Biochemist: The surface covered here is a largely nonpolar patch with several aromatic side chains, edged by arginines and stretches of exposed backbone. The target is a putative restriction endonuclease domain-containing protein from Myxococcota, and the binder is a small helical protein.
Target sequence: MKIPFQRRPGGRWPGGWWFATEVELELAPDQVFRPDVVGWRRERAPERPSGSPVRIRPDWVCGVLSPDNARNDTVKKMRVYQRCQLPHYWVIDPREETMTVYRWTPEGYLVALRAERGERVRAEPFDAIELQVGVLFGDEREDE
Starting binder sequence: NVKKLNSPEINTIQIQVNVFLIPIEYYKAAIAMEKAEKKPDKEKIKMYKEELKDVQDMAEKLKKILKEQQ

Predicted starting complex, target first:
Amino acid sequence: MKIPFQRRPGGRWPGGWWFATEVELELAPDQVFRPDVVGWRRERAPERPSGSPVRIRPDWVCGVLSPDNARNDTVKKMRVYQRCQLPHYWVIDPREETMTVYRWTPEGYLVALRAERGERVRAEPFDAIELQVGVLFGDEREDE
Amino acid sequence: NVKKLNSPEINTIQIQVNVFLIPIEYYKAAIAMEKAEKKPDKEKIKMYKEELKDVQDMAEKLKKILKEQQ
Repeated sequence: MKIPFQRRPGGRWPGGWWFATEVELELAPDQVFRPDVVGWRRERAPERPSGSPVRIRPDWVCGVLSPDNARNDTVKKMRVYQRCQLPHYWVIDPREETMTVYRWTPEGYLVALRAERGERVRAEPFDAIELQVGVLFGDEREDE
Repeated sequence: NVKKLNSPEINTIQIQVNVFLIPIEYYKAAIAMEKAEKKPDKEKIKMYKEELKDVQDMAEKLKKILKEQQ
């Protein structure tokens, strides 16, 4: 018997992921990035991506903005991510206490979600669960 | 022998730890849902548990870095 790993297209179940931090990604010649958190779907990467740099395109990346490079870094990253068709890119802004979920489209990244501390959301590709956005910024989880 | 991090570096690592709560909760929910099925798939549960452990181990590595700064 085979049970699908992703059962609900609208609320995509996230199973079958590799996650990493501190990974150097080379997604274009001589363009290396080090996103804060990355993920690959295991159906695209049956073995854990490895190497320095890793050249297997992630299915999700998450970046935390820093004071030094908040504006410039995002634009450059999105251009490369767009070219390699990276499905979901998250930007967490500690100053604004916001998160933005970008979804790849052929015409450019769509803002699928923008939310702030205090909101409860379903954020692609992990939209099968409800996320308390404030937890990203140090709030305690309220339910369990 | 512990490298000292500045406040922005510590804040970034803390947010990275908090980001890992998302996949942790996601896999816990996946395990719970599969266990609640009429005929749970034991191989699927095993796979989710392995993935959950991977993410928990990564979060623990980051937490250790933060504890070393206190």
How does the starting design sit on it?

Structural biologist: Everything here is computed, not measured: a model predicts each complex and ranks its binding. In the starting pose, helix 1 of the binder does most of the nonpolar work. Its I15, V19, F20 and I22 reach target residues such as V64, V37, W60 and F126, while binder N18 hydrogen-bonds to the backbone of target V135 and L136. Binder E25 pairs with target R141. On helix 2, E51 and D54 face target R42 and R48, and M58 rests on F19 and A20.

Biochemist: Take I15V and I22P first, both on helix 1. One trims a side chain over target V64, and the other puts proline where isoleucine meets W90, F126 and L131. What happens?

Structural biologist: Predicted affinity is essentially unchanged, so the running best remains the starting design. V15 still covers V64 and P94, swapping I92 for F137. P22 keeps W90 and L131, loses F126 and gains L136. Both replacements are still nonpolar, which probably explains why so little changes.

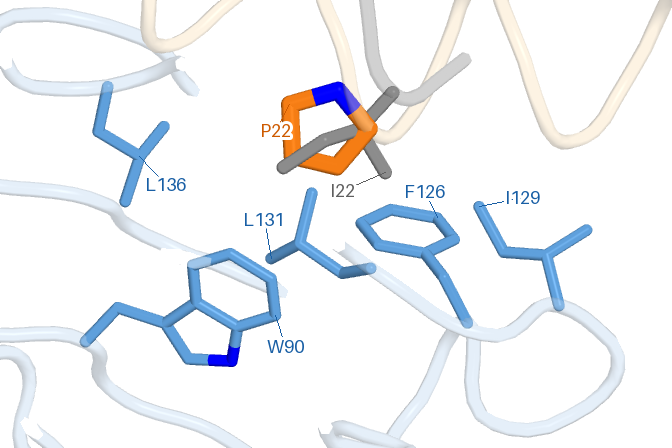
Close-up of I22P, with the old side chain gray, the new one orange and target residues W90, F126, I129, L131 and L136 blue. Dashes in these pictures mark polar contacts in a single prediction; a bond that most other predictions lack is treated as absent in the text.

Biochemist: Next, N11F and Y27V, also on helix 1. N11 only grazes target P94, whereas Y27 hydrogen-bonds to the backbone of W17 and lies on F19. Does the pair help or hurt?

Structural biologist: The modelled interface improves, and both mutations carry forward. F11 now rests on P94, but V27 gives up the hydrogen bond and merely brushes F19. Elsewhere, binder M47 reaches G16 and R42, and I22 reaches L136. The contacts don't settle which mutation matters, or why losing that hydrogen bond is affordable.

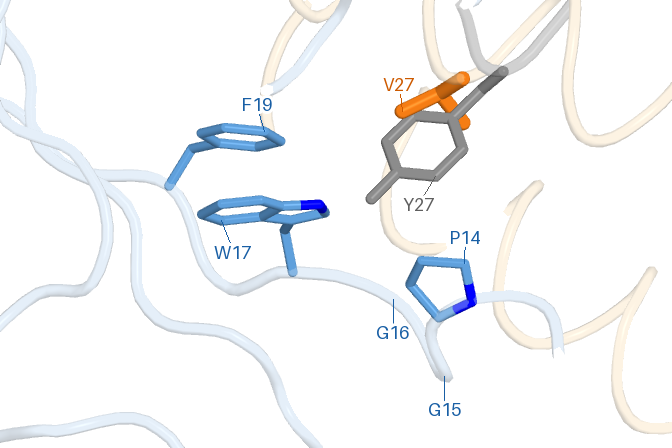
Close-up of Y27V beside target residues P14, G15, G16, W17 and F19.

Biochemist: Now Y26R on helix 1 with D54N on helix 2. Y26 sits against target F126 and A128, and D54 forms a salt bridge with R48.

Structural biologist: This mutant is predicted to diminish binding sharply, so it is dropped. R26 leaves the F126 and A128 surface and hydrogen-bonds to the backbone of G15 instead. N54 has no charge to pair with R48 and hardly meets it. Losing that charge pair is a likely contributor, but the two mutations can't be separated here.

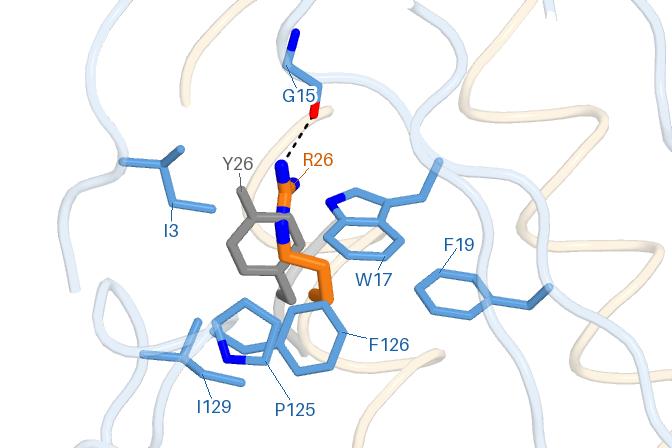
Close-up of Y26R with target residues I3, G15, W17, F19, P125, F126 and I129.

Biochemist: What about I15M, N18W and A29F, three larger side chains along helix 1? N18 is the one with hydrogen bonds to the V135 and L136 backbone.

Structural biologist: Predicted affinity holds steady, and the running best stays put. M15 keeps its place on V64. W18 loses both hydrogen bonds but spreads over L136, F137 and G138, while F29 gains A128 and I129. The added nonpolar contact may roughly offset the lost polar ones.

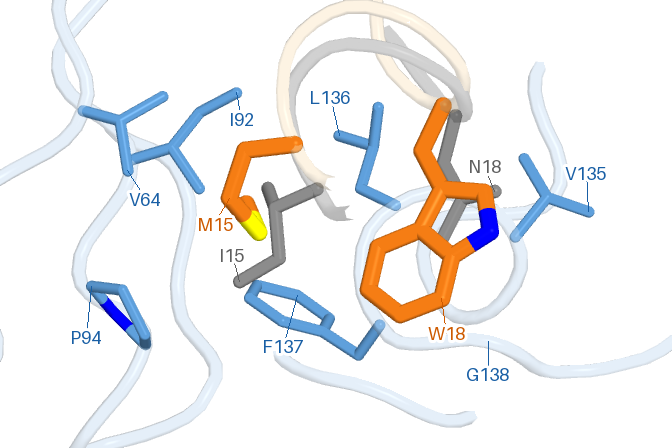
Close-up of N18W and I15M around target residues V64, I92, P94, V135, L136, F137 and G138.

Biochemist: Then A29V on helix 1 and K44R on helix 2. Before the change, A29 just meets target I129, and K44 sits at the rim near W13.

Structural biologist: The modelled interaction gets neither stronger nor weaker, so neither mutation is kept. V29 settles on I129. R44 hydrogen-bonds to the backbone of P4 and Q6, but it also comes close to the target's R8. That like-charge repulsion may cancel some of the benefit.

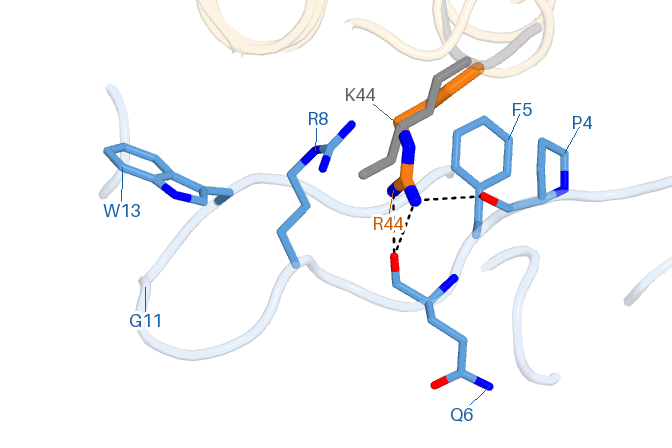
Close-up of K44R near target residues P4, F5, Q6, R8, G11 and W13.

Biochemist: The next mutant has F11N, which restores the original residue on helix 1, and M58Q on helix 2, where M58 covers target F19 and A20.

Structural biologist: It outperforms the running best in silico, and both mutations are carried forward. N11 goes back to grazing P94. Q58 still lies over F19 and A20, and now hydrogen-bonds to the backbone of T21. A polar side chain that keeps the old contacts and adds a hydrogen bond is a plausible source of the gain, though the mutations come as a pair.

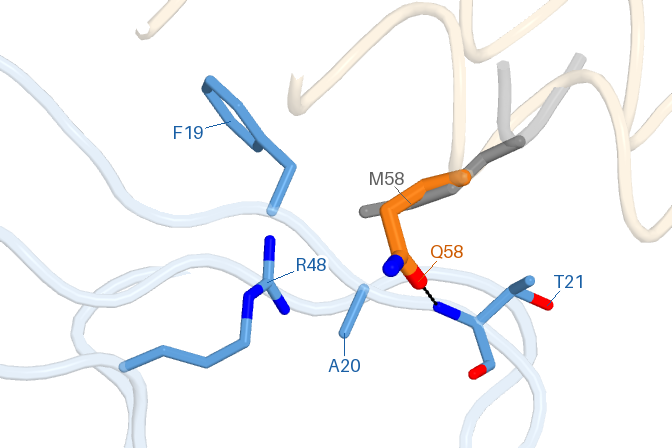
Close-up of M58Q over target residues F19, A20, T21 and R48.

Biochemist: Consider V19I on helix 1 and E51Q on helix 2. V19 nestles among target V37, W60 and C62. E51 touches G16, W17 and R42 and hydrogen-bonds to the W17 backbone.

Structural biologist: Predicted affinity decreases, and the mutant is set aside. I19 loses W60 despite being larger. Q51 keeps the hydrogen bond to W17 but no longer contacts R42. Glutamine is neutral, so the loss of a negative charge near that arginine may be part of the cost.

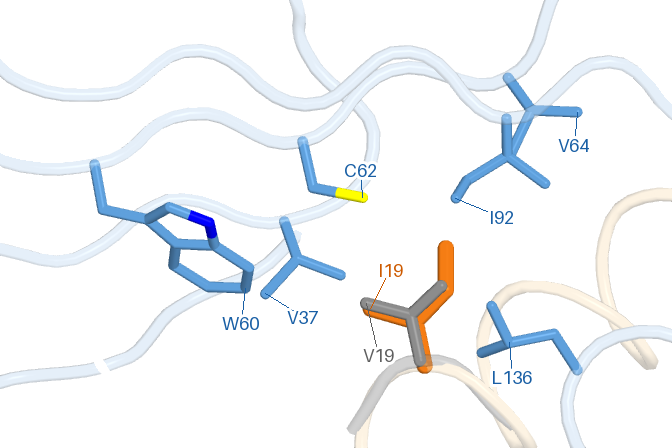
Close-up of V19I among target residues V37, W60, C62, V64, I92 and L136.

Biochemist: How about E43M, M47G and Y48F, all on helix 2? E43 has no lasting contact, M47 rests on target W13, and Y48 lightly meets P14.

Structural biologist: The prediction is level with the running best, which stays as it is. M43 only skims R7 and W13, and G47 loses most of its hold on W13. F48, however, now covers W13 itself. One nonpolar contact seems to stand in for another.

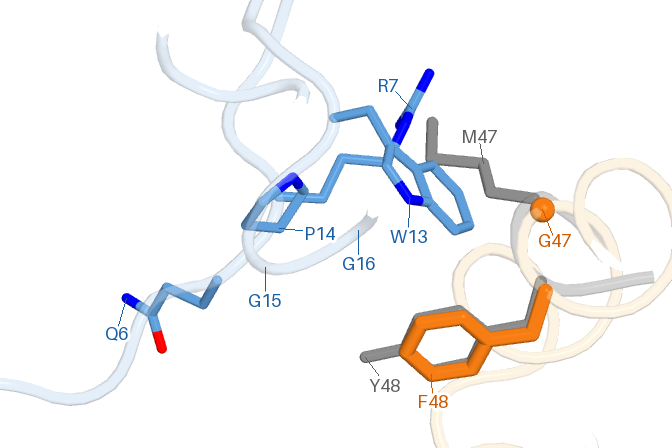
Close-up of Y48F and M47G near target residues Q6, R7, W13, P14, G15 and G16.

Biochemist: Here E25Y on helix 1 joins E51V and Q58H on helix 2. That alters the salt bridge to target R141, the contacts around W17 and R42, and the hydrogen bond to the T21 backbone.

Structural biologist: The mutant underperforms in silico and is not adopted. The whole pose shifts. Y25 touches I3, L131 and R141 but can't form a salt bridge. V51 loses its hydrogen bond and moves onto W18 and F19, while H58 hydrogen-bonds to E22 instead. Removing two acids next to arginines probably hurts, but no single mutation can be blamed.

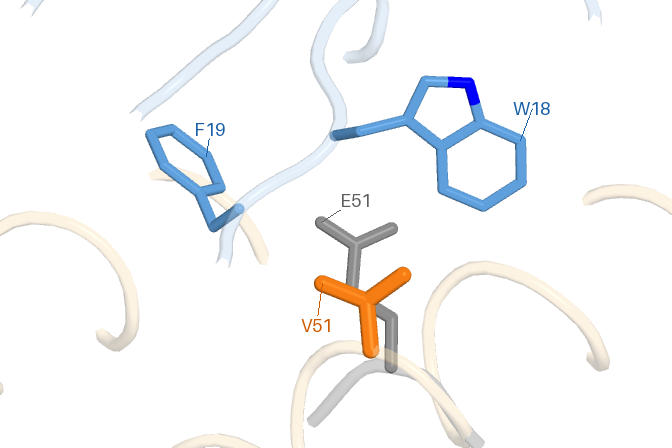
Close-up of E51V near target residues W18 and F19, with the old binder laid onto the new pose.

Biochemist: F20Y is on helix 1, and K61T and L62K are near the end of helix 2. F20 meets target T21 and V37, and K61 and L62 both touch T21.

Structural biologist: The modelled interface deteriorates, so the running best is retained. Y20 keeps both of its contacts. T61 has none, and K62 barely reaches E22. The pose also moves, and binder N18 loses its hydrogen bond to the V135 backbone. Lost contact at the end of helix 2 may contribute, but the mutations aren't tested apart.

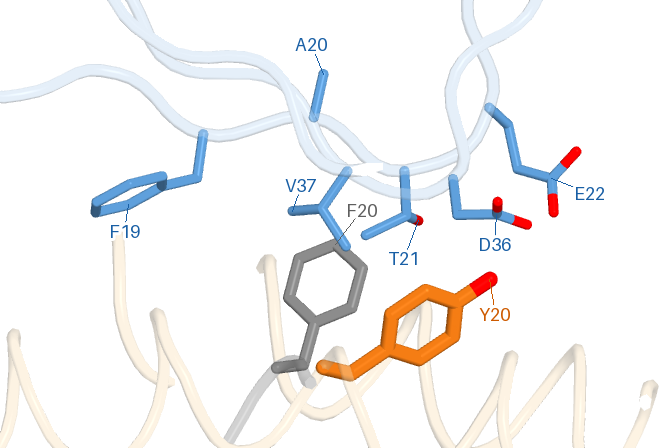
Close-up of F20Y with target residues F19, A20, T21, E22, D36 and V37.

Biochemist: E51Q comes up again, this time with D54A, also on helix 2. D54 touches target W18 and pairs with R48.

Structural biologist: The pair is predicted to weaken binding, and neither mutation is taken up. Q51 hydrogen-bonds to the backbone of W17 and F19 but again misses R42. A54 makes no lasting contact, so the salt bridge to R48 is gone, and the pose shifts. Losing negative charge opposite two arginines is the simplest inference.

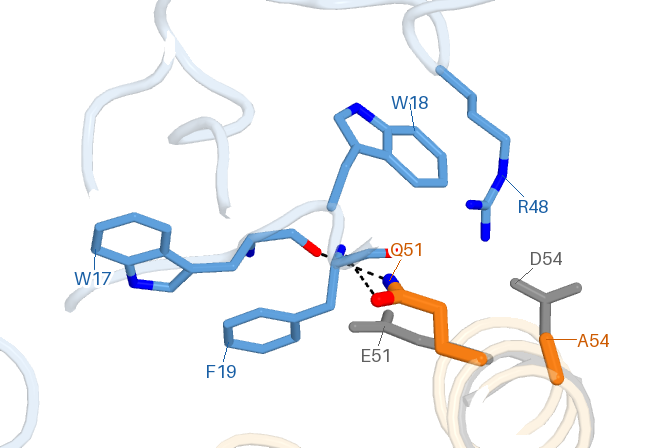
Close-up of E51Q and D54A near target residues W17, W18, F19 and R48, with the old binder laid onto the new pose.

Biochemist: And F20L with I22L, both on helix 1? F20 covers target T21 and V37, and I22 lies against W90, F126 and L131.

Structural biologist: Predicted affinity falls, and the running best stands. L22 keeps all its partners and adds I129, but L20 only skims T21 and V37. The smaller, non-aromatic side chain at 20 is the likelier weak point, though the pair leaves room for doubt.

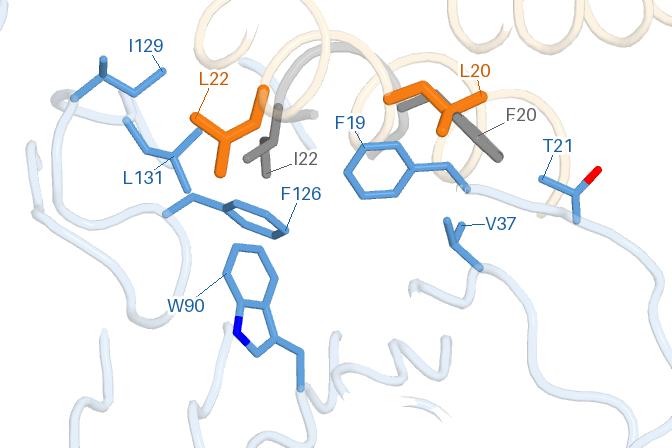
Close-up of I22L and F20L with target residues F19, T21, V37, W90, F126, I129 and L131.

Biochemist: M47D and K61N are both on helix 2, where M47 rests on target W13 and K61 on T21.

Structural biologist: Predicted binding drops steeply, and the mutant is rejected. Both new side chains lose their target contact, and binder Q58 comes away from F19 and A20. M47G is tolerated earlier in its own combination, so a missing M47 contact is not an obvious cause. The contacts don't fully explain so large a loss.

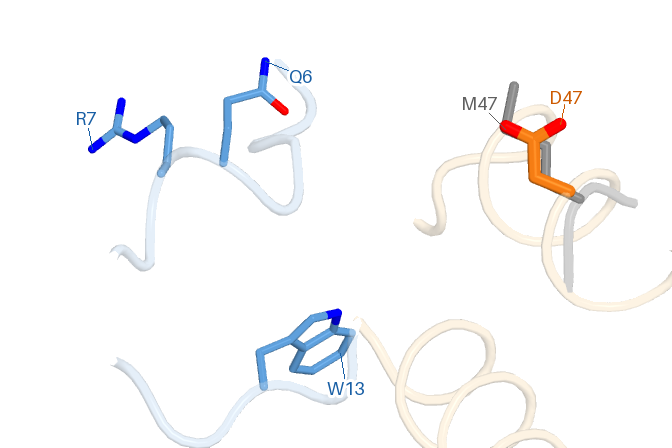
Close-up of M47D near target residues Q6, R7 and W13.

Biochemist: Three on helix 1 now: I15V, P23A and Y26Q. I15 covers target V64, P94 and F137, P23 sits on F19, and Y26 spans W17, F126 and A128.

Structural biologist: There is no real change in predicted affinity, and nothing is carried forward. V15 holds V64 and picks up I92, and A23 stays on F19. Q26 keeps F126 and adds P14. Each position retains some contact with the patch, which may be enough.

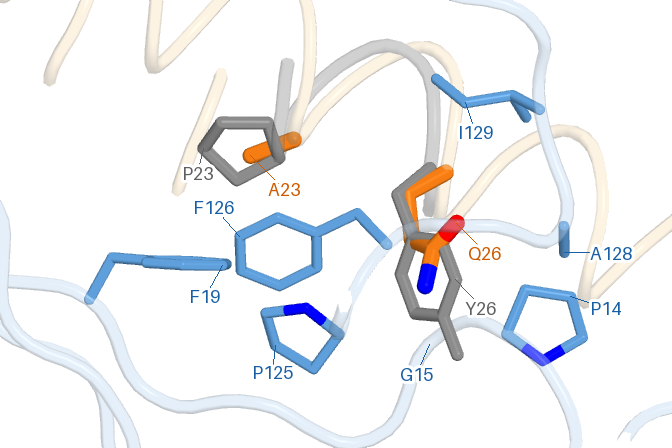
Close-up of Y26Q and P23A near target residues P14, G15, F19, P125, F126, A128 and I129.

Biochemist: Next are P23L and E25D on helix 1, plus E37R in the loop. P23 touches target F19, E25 pairs with R141, and E37 has no lasting contact.

Structural biologist: This one is predicted to boost binding, and all three mutations join the running best. L23 reaches W60 and F126 as well as F19. D25 keeps the salt bridge and also lies against R141, while R37 hardly meets W13. The pose shifts too. Leucine's larger nonpolar side chain suits that aromatic pocket, but its share of the gain isn't isolated.

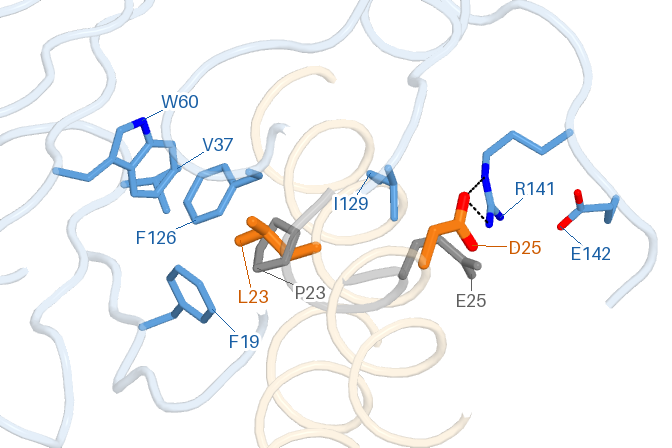
Close-up of P23L and E25D with target residues F19, V37, W60, F126, I129, R141 and E142.

Biochemist: Now R37E, which restores the loop's original glutamate, together with M47E on helix 2. M47 currently touches target G16 and R42.

Structural biologist: The modelled interaction is about as strong as before, so the running best keeps R37 and M47. E37 rests on W13, while E47 makes no steady contact. Neither position appears critical in this pairing.

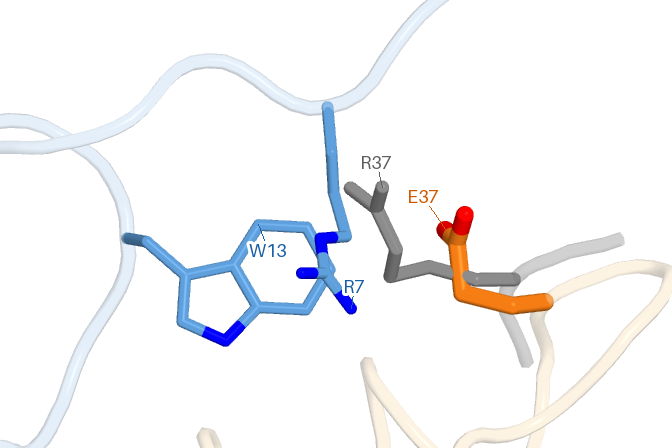
Close-up of R37E near target residues R7 and W13.

Biochemist: Which design finishes as the overall best, and how does it compare with the start?

Structural biologist: It is the mutant that brings in P23L, E25D and E37R, on top of Y27V and M58Q. Its predicted binding is far better than the starting design's, and the model is confident in the interface. Whether it binds in reality is unknown.
Final binder sequence: NVKKLNSPEINTIQIQVNVFLILIDYVKAAIAMEKARKKPDKEKIKMYKEELKDVQDQAEKLKKILKEQQ

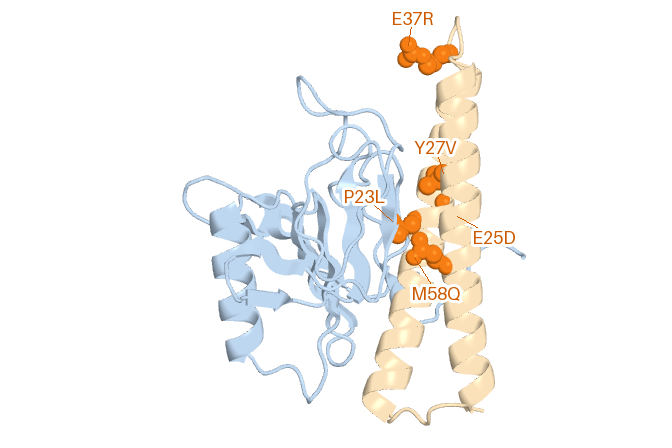
The whole final complex, target pale blue and binder pale orange, with the side chains that differ from the start as orange spheres.

Biochemist: So what does this target want from a binder?

Structural biologist: The predictions favor a nonpolar stripe on helix 1. Position 15 accepts isoleucine, valine or methionine over target V64. Phenylalanine looks best at 20, since both the tyrosine and leucine versions lose, though always in company. Leucine at 23 is in a winning mutant and reaches F19, W60 and F126.

Charge matters around the edge. An acid at 25 suits target R141: aspartate is in a winning mutant, and tyrosine in a losing one. Glutamate at 51 and aspartate at 54 are worth keeping near R42 and R48, because every mutant that neutralizes either one is predicted to be worse. None of those tests isolates a single position.

At 58, glutamine fits by covering F19 while hydrogen-bonding to nearby backbone, and histidine appears only in a losing mutant. Positions 11, 37 and 47 look more forgiving, though aspartate at 47 occurs in a steep loss shared with K61N. Lysine at 61 is best left alone, as both replacements sit in losing mutants.

The main things to avoid are stripping acids that face the target's arginines and shrinking F20. Arginine at 26 is also a risk: it appears in a sharp loss, whereas glutamine there is tolerated.